# Nanobody design against the toxin RelE

The target was RelE, an addiction module toxin from Bacillales. The site spanned a helix bearing lysines and histidines, the loop following it, and a neighbouring hydrophobic strand.

Target sequence: MLPQSKITYSPAAVDDFDEIFSYISANDISAADKQLQKLDHHLSKLAEFPEMGSVLSEDDYTLVQRGYRFIVVSPYLIFYRIIRSNVIIHRILHGRRDYLRELFGSYD

Starting nanobody: QVQLQESGGGLVQPGGSLRLSCAASGSLSDFDEVGWYRQPPGKQREWVATIYEGNLTLYADSVKGRFAISRDNAKNTVYLQMNDLKPEDTAVYYCNADKGTTSSWGQGTQVTVSS

Predicted starting complex, target first:
């Protein structure tokens, strides 16, 4: 069994997580639970393979410059960085093309 | 639940090419992601490449520019085109597919790059 990286959440990621759960559960508690389990499953996979979300592309040069990586847990993107073998989850955002704005805002 | 079968492994000289196939027993459109992993002799399994439902592809730094992941939904198959193979690419290659909380692994196919 491989050692797994420690996963920690930024305050913004915690807020993102709570918002997602609250939104889904308001309409379908079973769907919210399934999405939560799906996120947990993929985060466990990320802990085992922290570098599986590496992005080295021209389309995301801002993310590359700041050391950001992401994985997809449809319909969400999980943005994270690896800091001294810890996986720091920064944002969990719906897979819209505004993720640069959501992640950095208009002042980056 | 879903069964995956890798094929296309073999013995190849350095600089050569191989194409691995991962055939799924169900529709590939049902999966959130399909990825290739490898286990070199005496080492831990490591990630190689992933293709997501929307055809976004990600690659490990060690294979970027040499390997290409793709899929053919009509054949329910994901491919890994491996070019410019090196001795360090020697490994058992596994495909993995995730849908929801279900993760399926194939049996693996041996790739040996001998100098």
């Amino acid at each position: 069994m491989l050692p797994q990286s420690k996963i920690t959440y930024s305050p913004a990621a915690v807020d993102d997580f709570d918002e997602i759960f609250s939104y889904i559960s308001a309409n379908d508690i079973s769907a919210a639970d399934k999405q939560l389990q799906k996120l947990d499953h993929h985060l466990s996979k990320l802990a085992e393979f922290p570098e599986m979300g590496s992005v080295l592309s021209e389309d995301d040069y801002t993310l590359v410059q700041r050391g950001y990586r992401f994985i997809v847990v449809s319909p969400y993107l999980i943005f994270y960085r690896i800091i001294r073998s810890n996986v720091i989850i920064h944002r969990i955002l719906h897979g819209r093309r505004d993720y640069l704005r959501e992640l950095f805002g208009s002042y980056d | 639940q879903v069964q995956l079968q890798e094929s296309g492994g073999g013995l190849v000289q350095p600089g050569g090419s191989l194409r691995l196939s991962c055939a799924a027993s169900g529709s590939l459109s049902d999966f959130d992601e399909v990825g290739w992993y490898r286990q070199p002799p005496g080492k831990q399994r490591e990630w190689v490449a992933t293709i997501y439902e929307g055809n976004l592809t990600l690659y490990a730094d060690s294979v970027k520019g040499r390997f290409a992941i793709s899929r053919d939904n009509a054949k329910n198959t994901v491919y890994l085109q491996m070019n410019d193979l090196k001795p360090e690419d020697t490994a058992v290659y596994y495909c993995n597919a995730d849908k929801g909380t279900t993760s399926s692994w194939g049996q693996g196919t041996q790739v040996t790059v001998s100098s």

Numbering is sequential along each chain, without an antibody scheme. All structures and binding effects described here were computed, and none was measured.

In the starting model, binder Asp32 formed a salt bridge with target Lys38, while binder Glu33, Tyr37, Asn96 and Asp98 surrounded target Lys45. Framework Tyr37 and Trp47 lay against the target's loop, and CDR2 Tyr52 and Leu56 met its strand. Each trial applied one or more swaps to the best design so far, the incumbent.

## CDR2 and the residues facing the helix

Trial 1 made the CDR2 swap Leu58Gln, where the leucine had only grazed target Met52, Gly53, Ser54 and Phe70. Modelling suggested far better binding, and the variant became the incumbent. Gln58 hydrogen-bonded to the backbone of target Gly53, Ser54 and Phe70 and rested against Gly53 and Phe70. Its amide, both a donor and an acceptor, probably satisfied backbone groups that leucine could not.

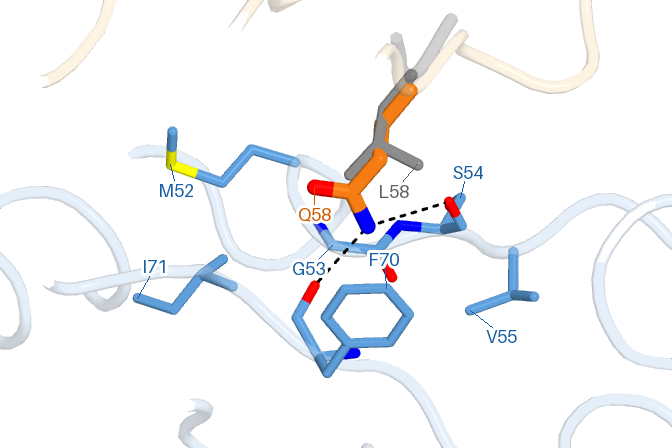
Leu58Gln, with the old side chain in gray, the new one in orange, and target residues including Gly53, Ser54 and Phe70 in blue. In every panel, a dashed line is a polar contact in that particular model; the text follows the consensus of the predictions, so the two can differ.

Trial 2 combined Asp32Lys/Tyr52Phe/Asn96Arg/Asp98Val. Asp32 had paired with target Lys38, Tyr52 had hydrogen-bonded to the backbone of target Val72, and Asn96 and Asp98 had held target Lys45. The variant was predicted to bind much less strongly than the incumbent. No reliable complex emerged, so no single swap could be blamed, although placing positive charges opposite two lysines was a plausible cause.

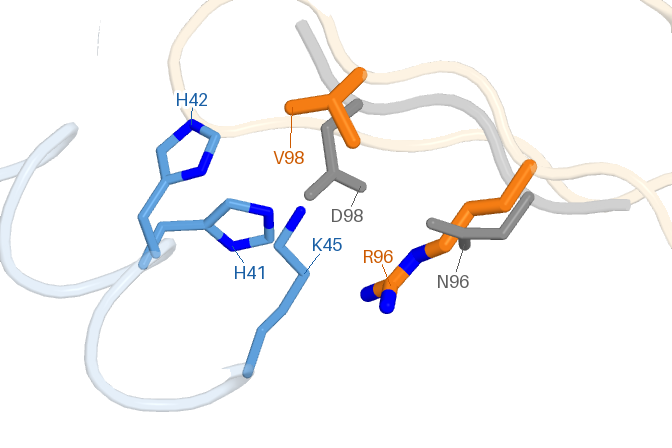
Asp98Val and Asn96Arg beside target His41, His42 and Lys45.

Trial 3, Gln58Asn, shortened the side chain that bonded to the backbone of target Gly53, Ser54 and Phe70. The computed interaction was greatly weakened. Asn58 bonded to the backbone of target Met52 and Gly53 instead, and binder Arg45 and Thr101 lost their packing against target Phe49 and His41, respectively. The shorter amide apparently reached the loop but could not tie it to the strand.

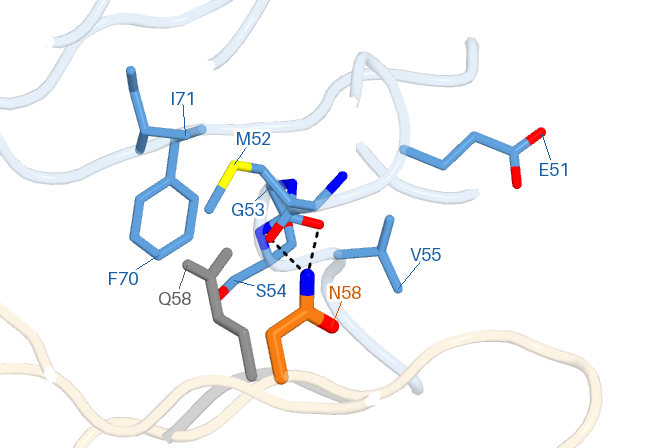
Gln58Asn among target Met52, Gly53, Ser54 and Phe70.

Trial 4 made Tyr52Ser/Gln58Arg/Thr101Leu/Thr102Ser. On the target, Tyr52 had engaged Val72, Gln58 the loop and strand backbone, and Thr101 Gln37 and His41, while Thr102 had brushed His41. The calculation pointed to far poorer binding. Ser52 had no stable contact, Arg58 bonded only to the backbone of target Met52, and Leu101 lay against target Gln37 and Lys38. Binder Asp32 and Asn96 also lost their bonds to the target lysines, so the damage may have had several sources.

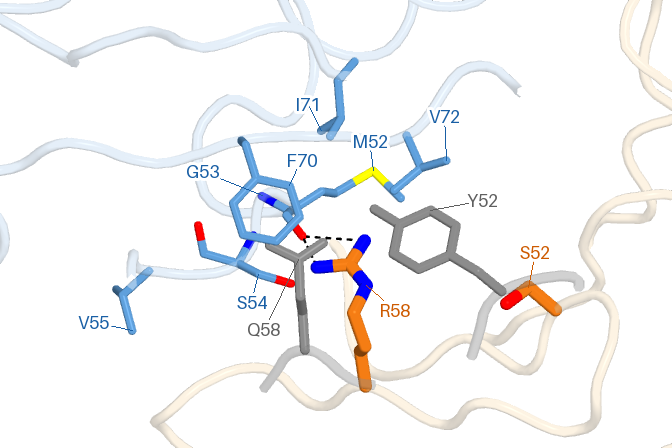
Gln58Arg and Tyr52Ser with target Met52, Gly53, Phe70 and Val72.

Trial 5 made Asp30Ser/Gln58Asn/Gly100Asp/Thr101Ser. Asp30 had lacked a steady partner, Gly100 had skimmed the target helix, Thr101 had rested on it, and Gln58 had bridged loop and strand. Predicted binding fell far below the incumbent's. Ser101 hydrogen-bonded to the backbone of target Gln37 and Lys38, while Ser30 and Asp100 gained nothing. Asn58 again missed target Phe70, which, given trial 3, could have been enough to explain the loss.

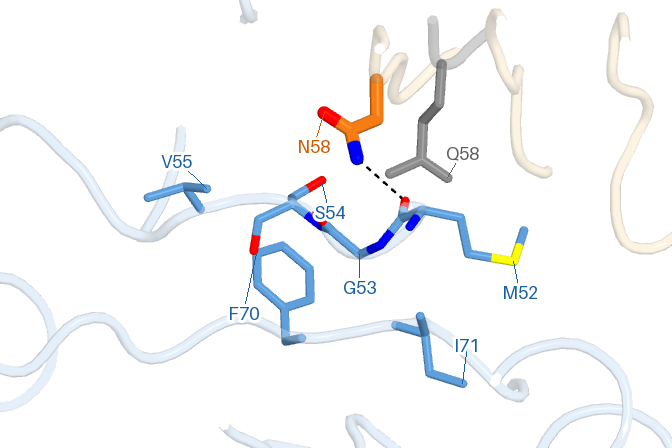
Gln58Asn near target Met52, Gly53, Ser54 and Phe70.

## CDR2 along the target's strand

Trial 6, Leu56Arg, replaced the binder leucine that lay against target Phe70. The modelled interaction was weakened sharply. Arg56 made only glancing contact with target Phe70, Val72 and Leu77, and binder Asp98 no longer packed against target Lys45. A charged group was probably a poor match for this hydrophobic patch.

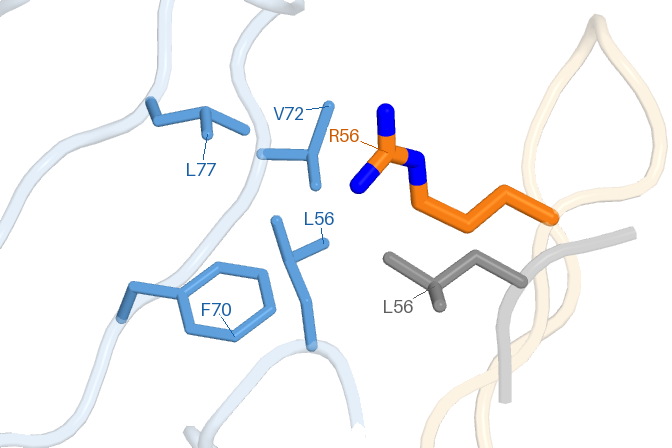
Binder Leu56Arg beside target Phe70, Val72 and Leu77.

Trial 7 tested Tyr52Phe alone. The tyrosine had leaned on target Val72 and hydrogen-bonded to its backbone. Modelling suggested far poorer binding. Phe52 kept no stable target contact, and binder Asp98 and Thr101 lost some packing on the helix. Because only the hydroxyl was removed, that group seemed to help seat the ring.

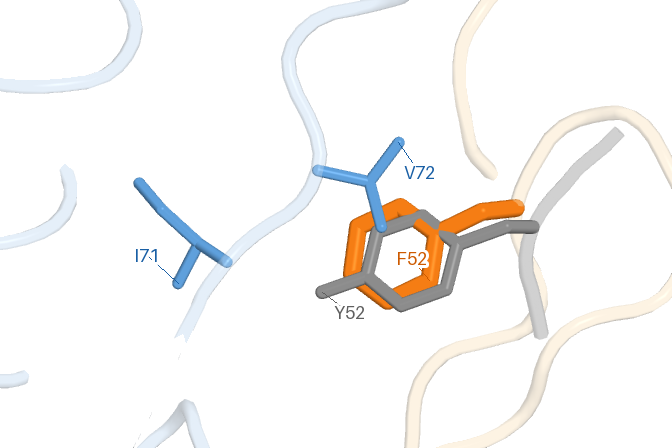
Tyr52Phe next to target Ile71 and Val72.

Trial 8 made Glu33Asn/Leu56Ile/Thr57Lys/Gln58Asn. Glu33 had formed a salt bridge with target Lys45, Leu56 had touched target Phe70, Thr57 had lacked a steady contact, and Gln58 had made its backbone bonds. The variant was expected to bind far more weakly than the incumbent. Asn33 hydrogen-bonded to Lys45, Ile56 stayed on Phe70, and Lys57 grazed target Ser54. Asn58 once more bonded only to the loop. That and the lost salt bridge may have outweighed new contacts from binder Tyr52 and Glu53.

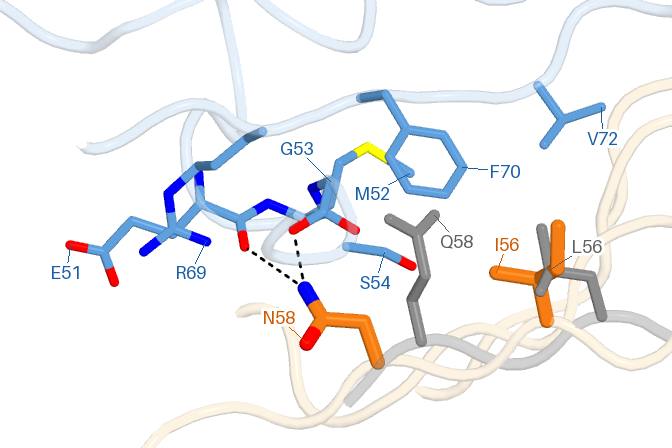
Gln58Asn and Leu56Ile with target Glu51, Met52, Gly53 and Phe70.

## The CDRs across helix and loop

Trial 9 applied Glu53Asp/Gly54Asn/Asp98Met/Thr101Ser to the incumbent, which still carried only Leu58Gln. Glu53 had brushed target Ser74, and Gly54 had lacked a steady partner. Asp98 had touched target His42 and formed a salt bridge with Lys45, while Thr101 had rested on target Gln37 and His41. The predicted interaction was strengthened, and all four swaps were carried forward.

Asp53 hydrogen-bonded to target Ser74, and Met98 lay across target His41, His42 and Lys45, whereas Asn54 and Ser101 made only light contact. Binder Glu33 traded its salt bridge with Lys45 for a hydrogen bond to His42, and binder Tyr37 and Tyr52 gained packing on target Lys45 and Ile71, respectively. Broader packing and new hydrogen bonds plausibly repaid the lost charge pairs, but no swap was tested alone.

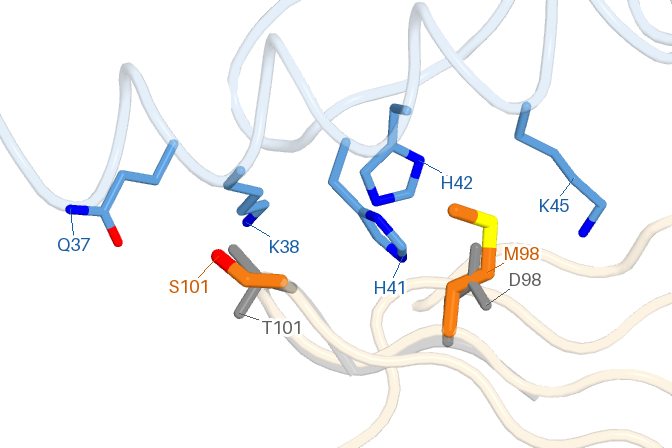
Asp98Met and Thr101Ser along target Gln37, Lys38, His41, His42 and Lys45.

Trial 10 made Gln58Arg in the new incumbent, where the glutamine still bonded to the backbone of target Gly53, Ser54 and Phe70. The calculation indicated much poorer binding and gave no dependable arrangement of the complex. Arginine is longer and its side chain cannot accept hydrogen bonds, so it probably could not reproduce the glutamine's fit.

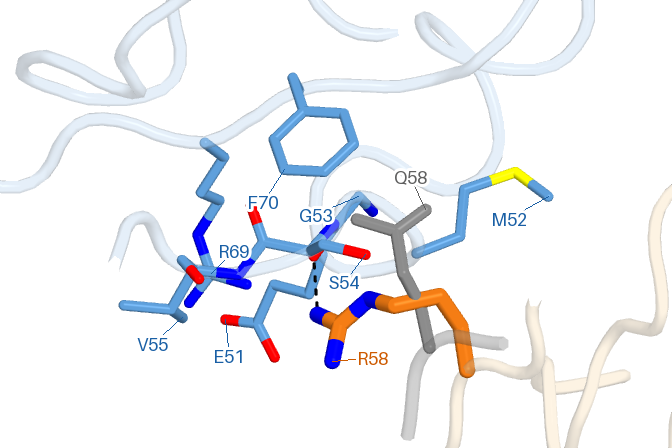
Gln58Arg among target Met52, Gly53, Ser54 and Phe70.

Trial 11 made Asp32Ser/Asn54Leu/Ser101Leu/Ser103Gly. Asp32 had formed a salt bridge with target Lys38 and a hydrogen bond with target His42, while the other three had only skimmed the target. The variant was predicted to bind far less strongly than the incumbent, and could not be placed with confidence. Losing Asp32 was the likeliest cause, though the other swaps could have contributed.

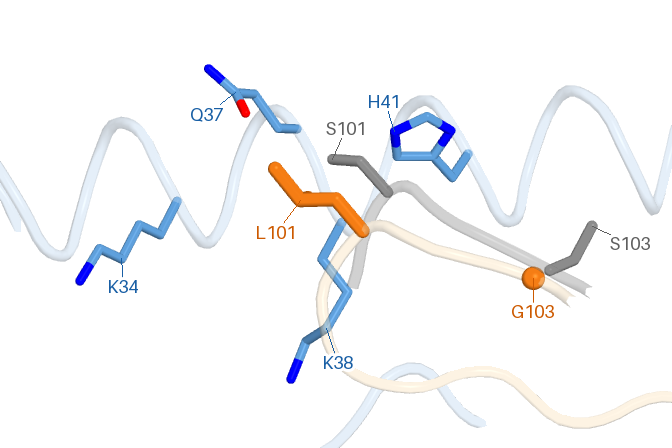
Ser101Leu and Ser103Gly near target Lys34, Gln37, Lys38 and His41.

Trial 12 made Leu56Ala/Tyr59Val/Gly100Ser/Ser103Arg. Binder Leu56 had packed against target Phe70, Tyr59 had grazed the target loop, and Gly100 and Ser103 had grazed the helix. The computed interaction was severely weakened, leaving no trustworthy structure to inspect. Alanine may have been too small to reach Phe70, and arginine may have been unwelcome beside the helix's lysines.

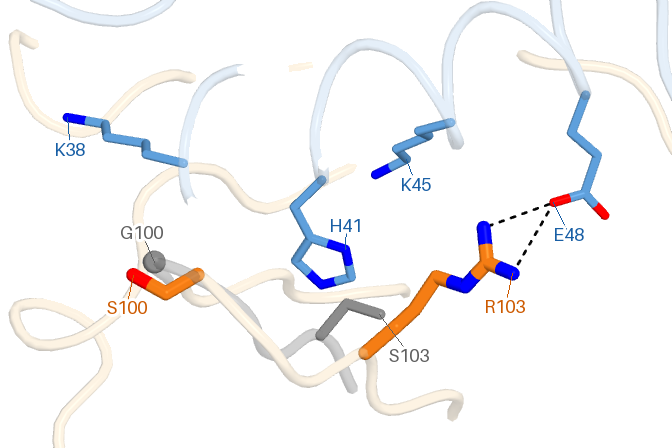
Ser103Arg and Gly100Ser beside target Lys38, His41, Lys45 and Glu48.

Trial 13, Asn96Thr, changed a CDR3 residue that had hydrogen-bonded to target Lys45. Modelling suggested far poorer binding. Thr96 scarcely reached the lysine, and binder Glu33, Tyr37 and Gln58 lost hydrogen bonds to target His42, Lys45 and Gly53, respectively, although binder Ser101 gained a backbone bond to target His41. Asparagine's longer reach seemed to support a wider polar network.

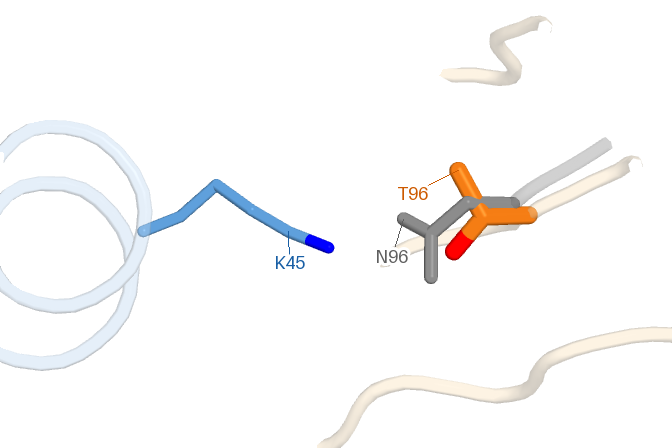
Asn96Thr beside target Lys45.

## The patch from target Phe70 to Val72

Trial 14, Leu56Met, exchanged the binder leucine resting on target Phe70. The variant was predicted to bind about as strongly as the incumbent, and the swap was not carried forward. Met56 kept the Phe70 contact, suggesting that another hydrophobic side chain of similar size could do the same job.

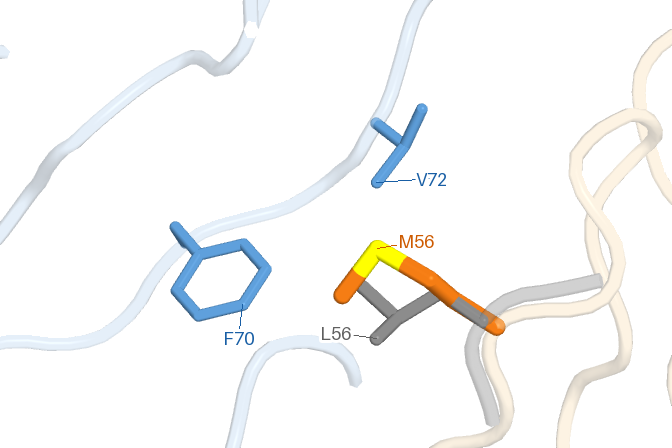
Binder Leu56Met with target Phe70 and Val72.

Trial 15, Tyr52Val, replaced the ring that lay against target Ile71 and Val72 in this incumbent. The modelled interaction was greatly weakened. Val52 touched only Val72, and binder Leu56 lost its packing on target Phe70. Binder Glu33 switched from target His42 back to Lys45, and Gln58 gained a bond to target Ser54. Valine was probably too short to cover the strand.

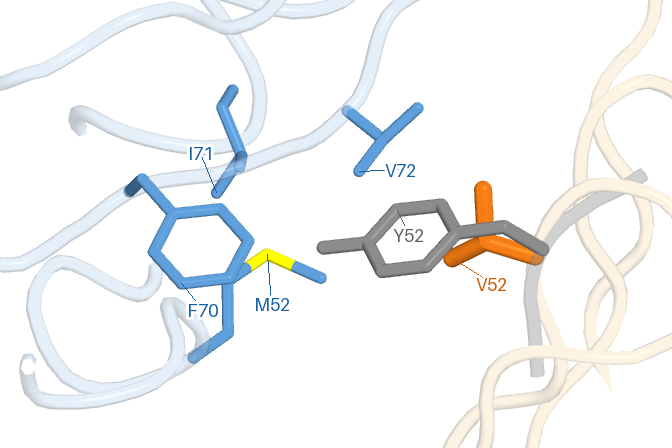
Tyr52Val near target Met52, Phe70, Ile71 and Val72.

Trial 16, Tyr52Leu, put an aliphatic side chain larger than valine in place of the same ring on target Ile71 and Val72. The calculation pointed to far poorer binding. No reliable complex was obtained, so contacts could not explain the result. Together with the phenylalanine and valine variants, it implied that hydrophobicity alone was insufficient here.

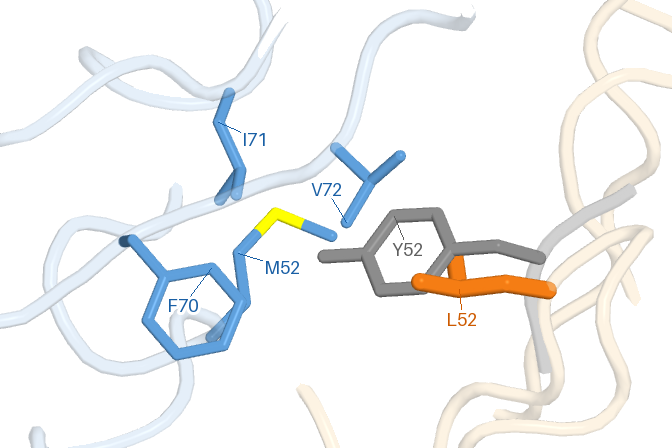
Tyr52Leu near target Met52, Phe70, Ile71 and Val72.

## The whole interface

The best design was the incumbent from trial 9, carrying Glu53Asp/Gly54Asn/Leu58Gln/Asp98Met/Thr101Ser. It was predicted to bind far better than the starting nanobody, with a confidently modelled interface.

Final sequence: QVQLQESGGGLVQPGGSLRLSCAASGSLSDFDEVGWYRQPPGKQREWVATIYDNNLTQYADSVKGRFAISRDNAKNTVYLQMNDLKPEDTAVYYCNAMKGSTSSWGQGTQVTVSS

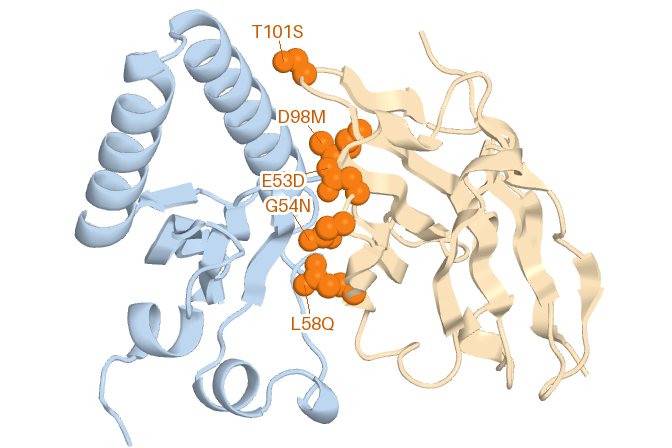
The final complex, with the target in pale blue, the binder in pale orange, and side chains that differ from the start as orange spheres.

Along the target's loop and strand, the predictions favored glutamine at binder position 58, whose amide reached the backbone of target Gly53, Ser54 and Phe70 together. They favored tyrosine at binder position 52, against target Ile71 and Val72, and leucine or methionine at binder position 56, against Phe70.

Along the helix, they favored keeping binder Asn96 bonded to target Lys45. An acidic binder Asp32 facing target Lys38, Met98 lying across the histidines and, beyond the strand, Asp53 reaching target Ser74 also belonged to the preferred design, though these positions were only changed in combinations. Framework Tyr37, Arg45, Trp47 and Trp105 covered target Phe49 and were never varied.

The predictions argued against leucine, asparagine or arginine at binder position 58, removing the hydroxyl or ring at 52, arginine at 56, and threonine at 96. Less certainly, they also disfavored giving up Asp32 or adding positive charge opposite the target's lysines.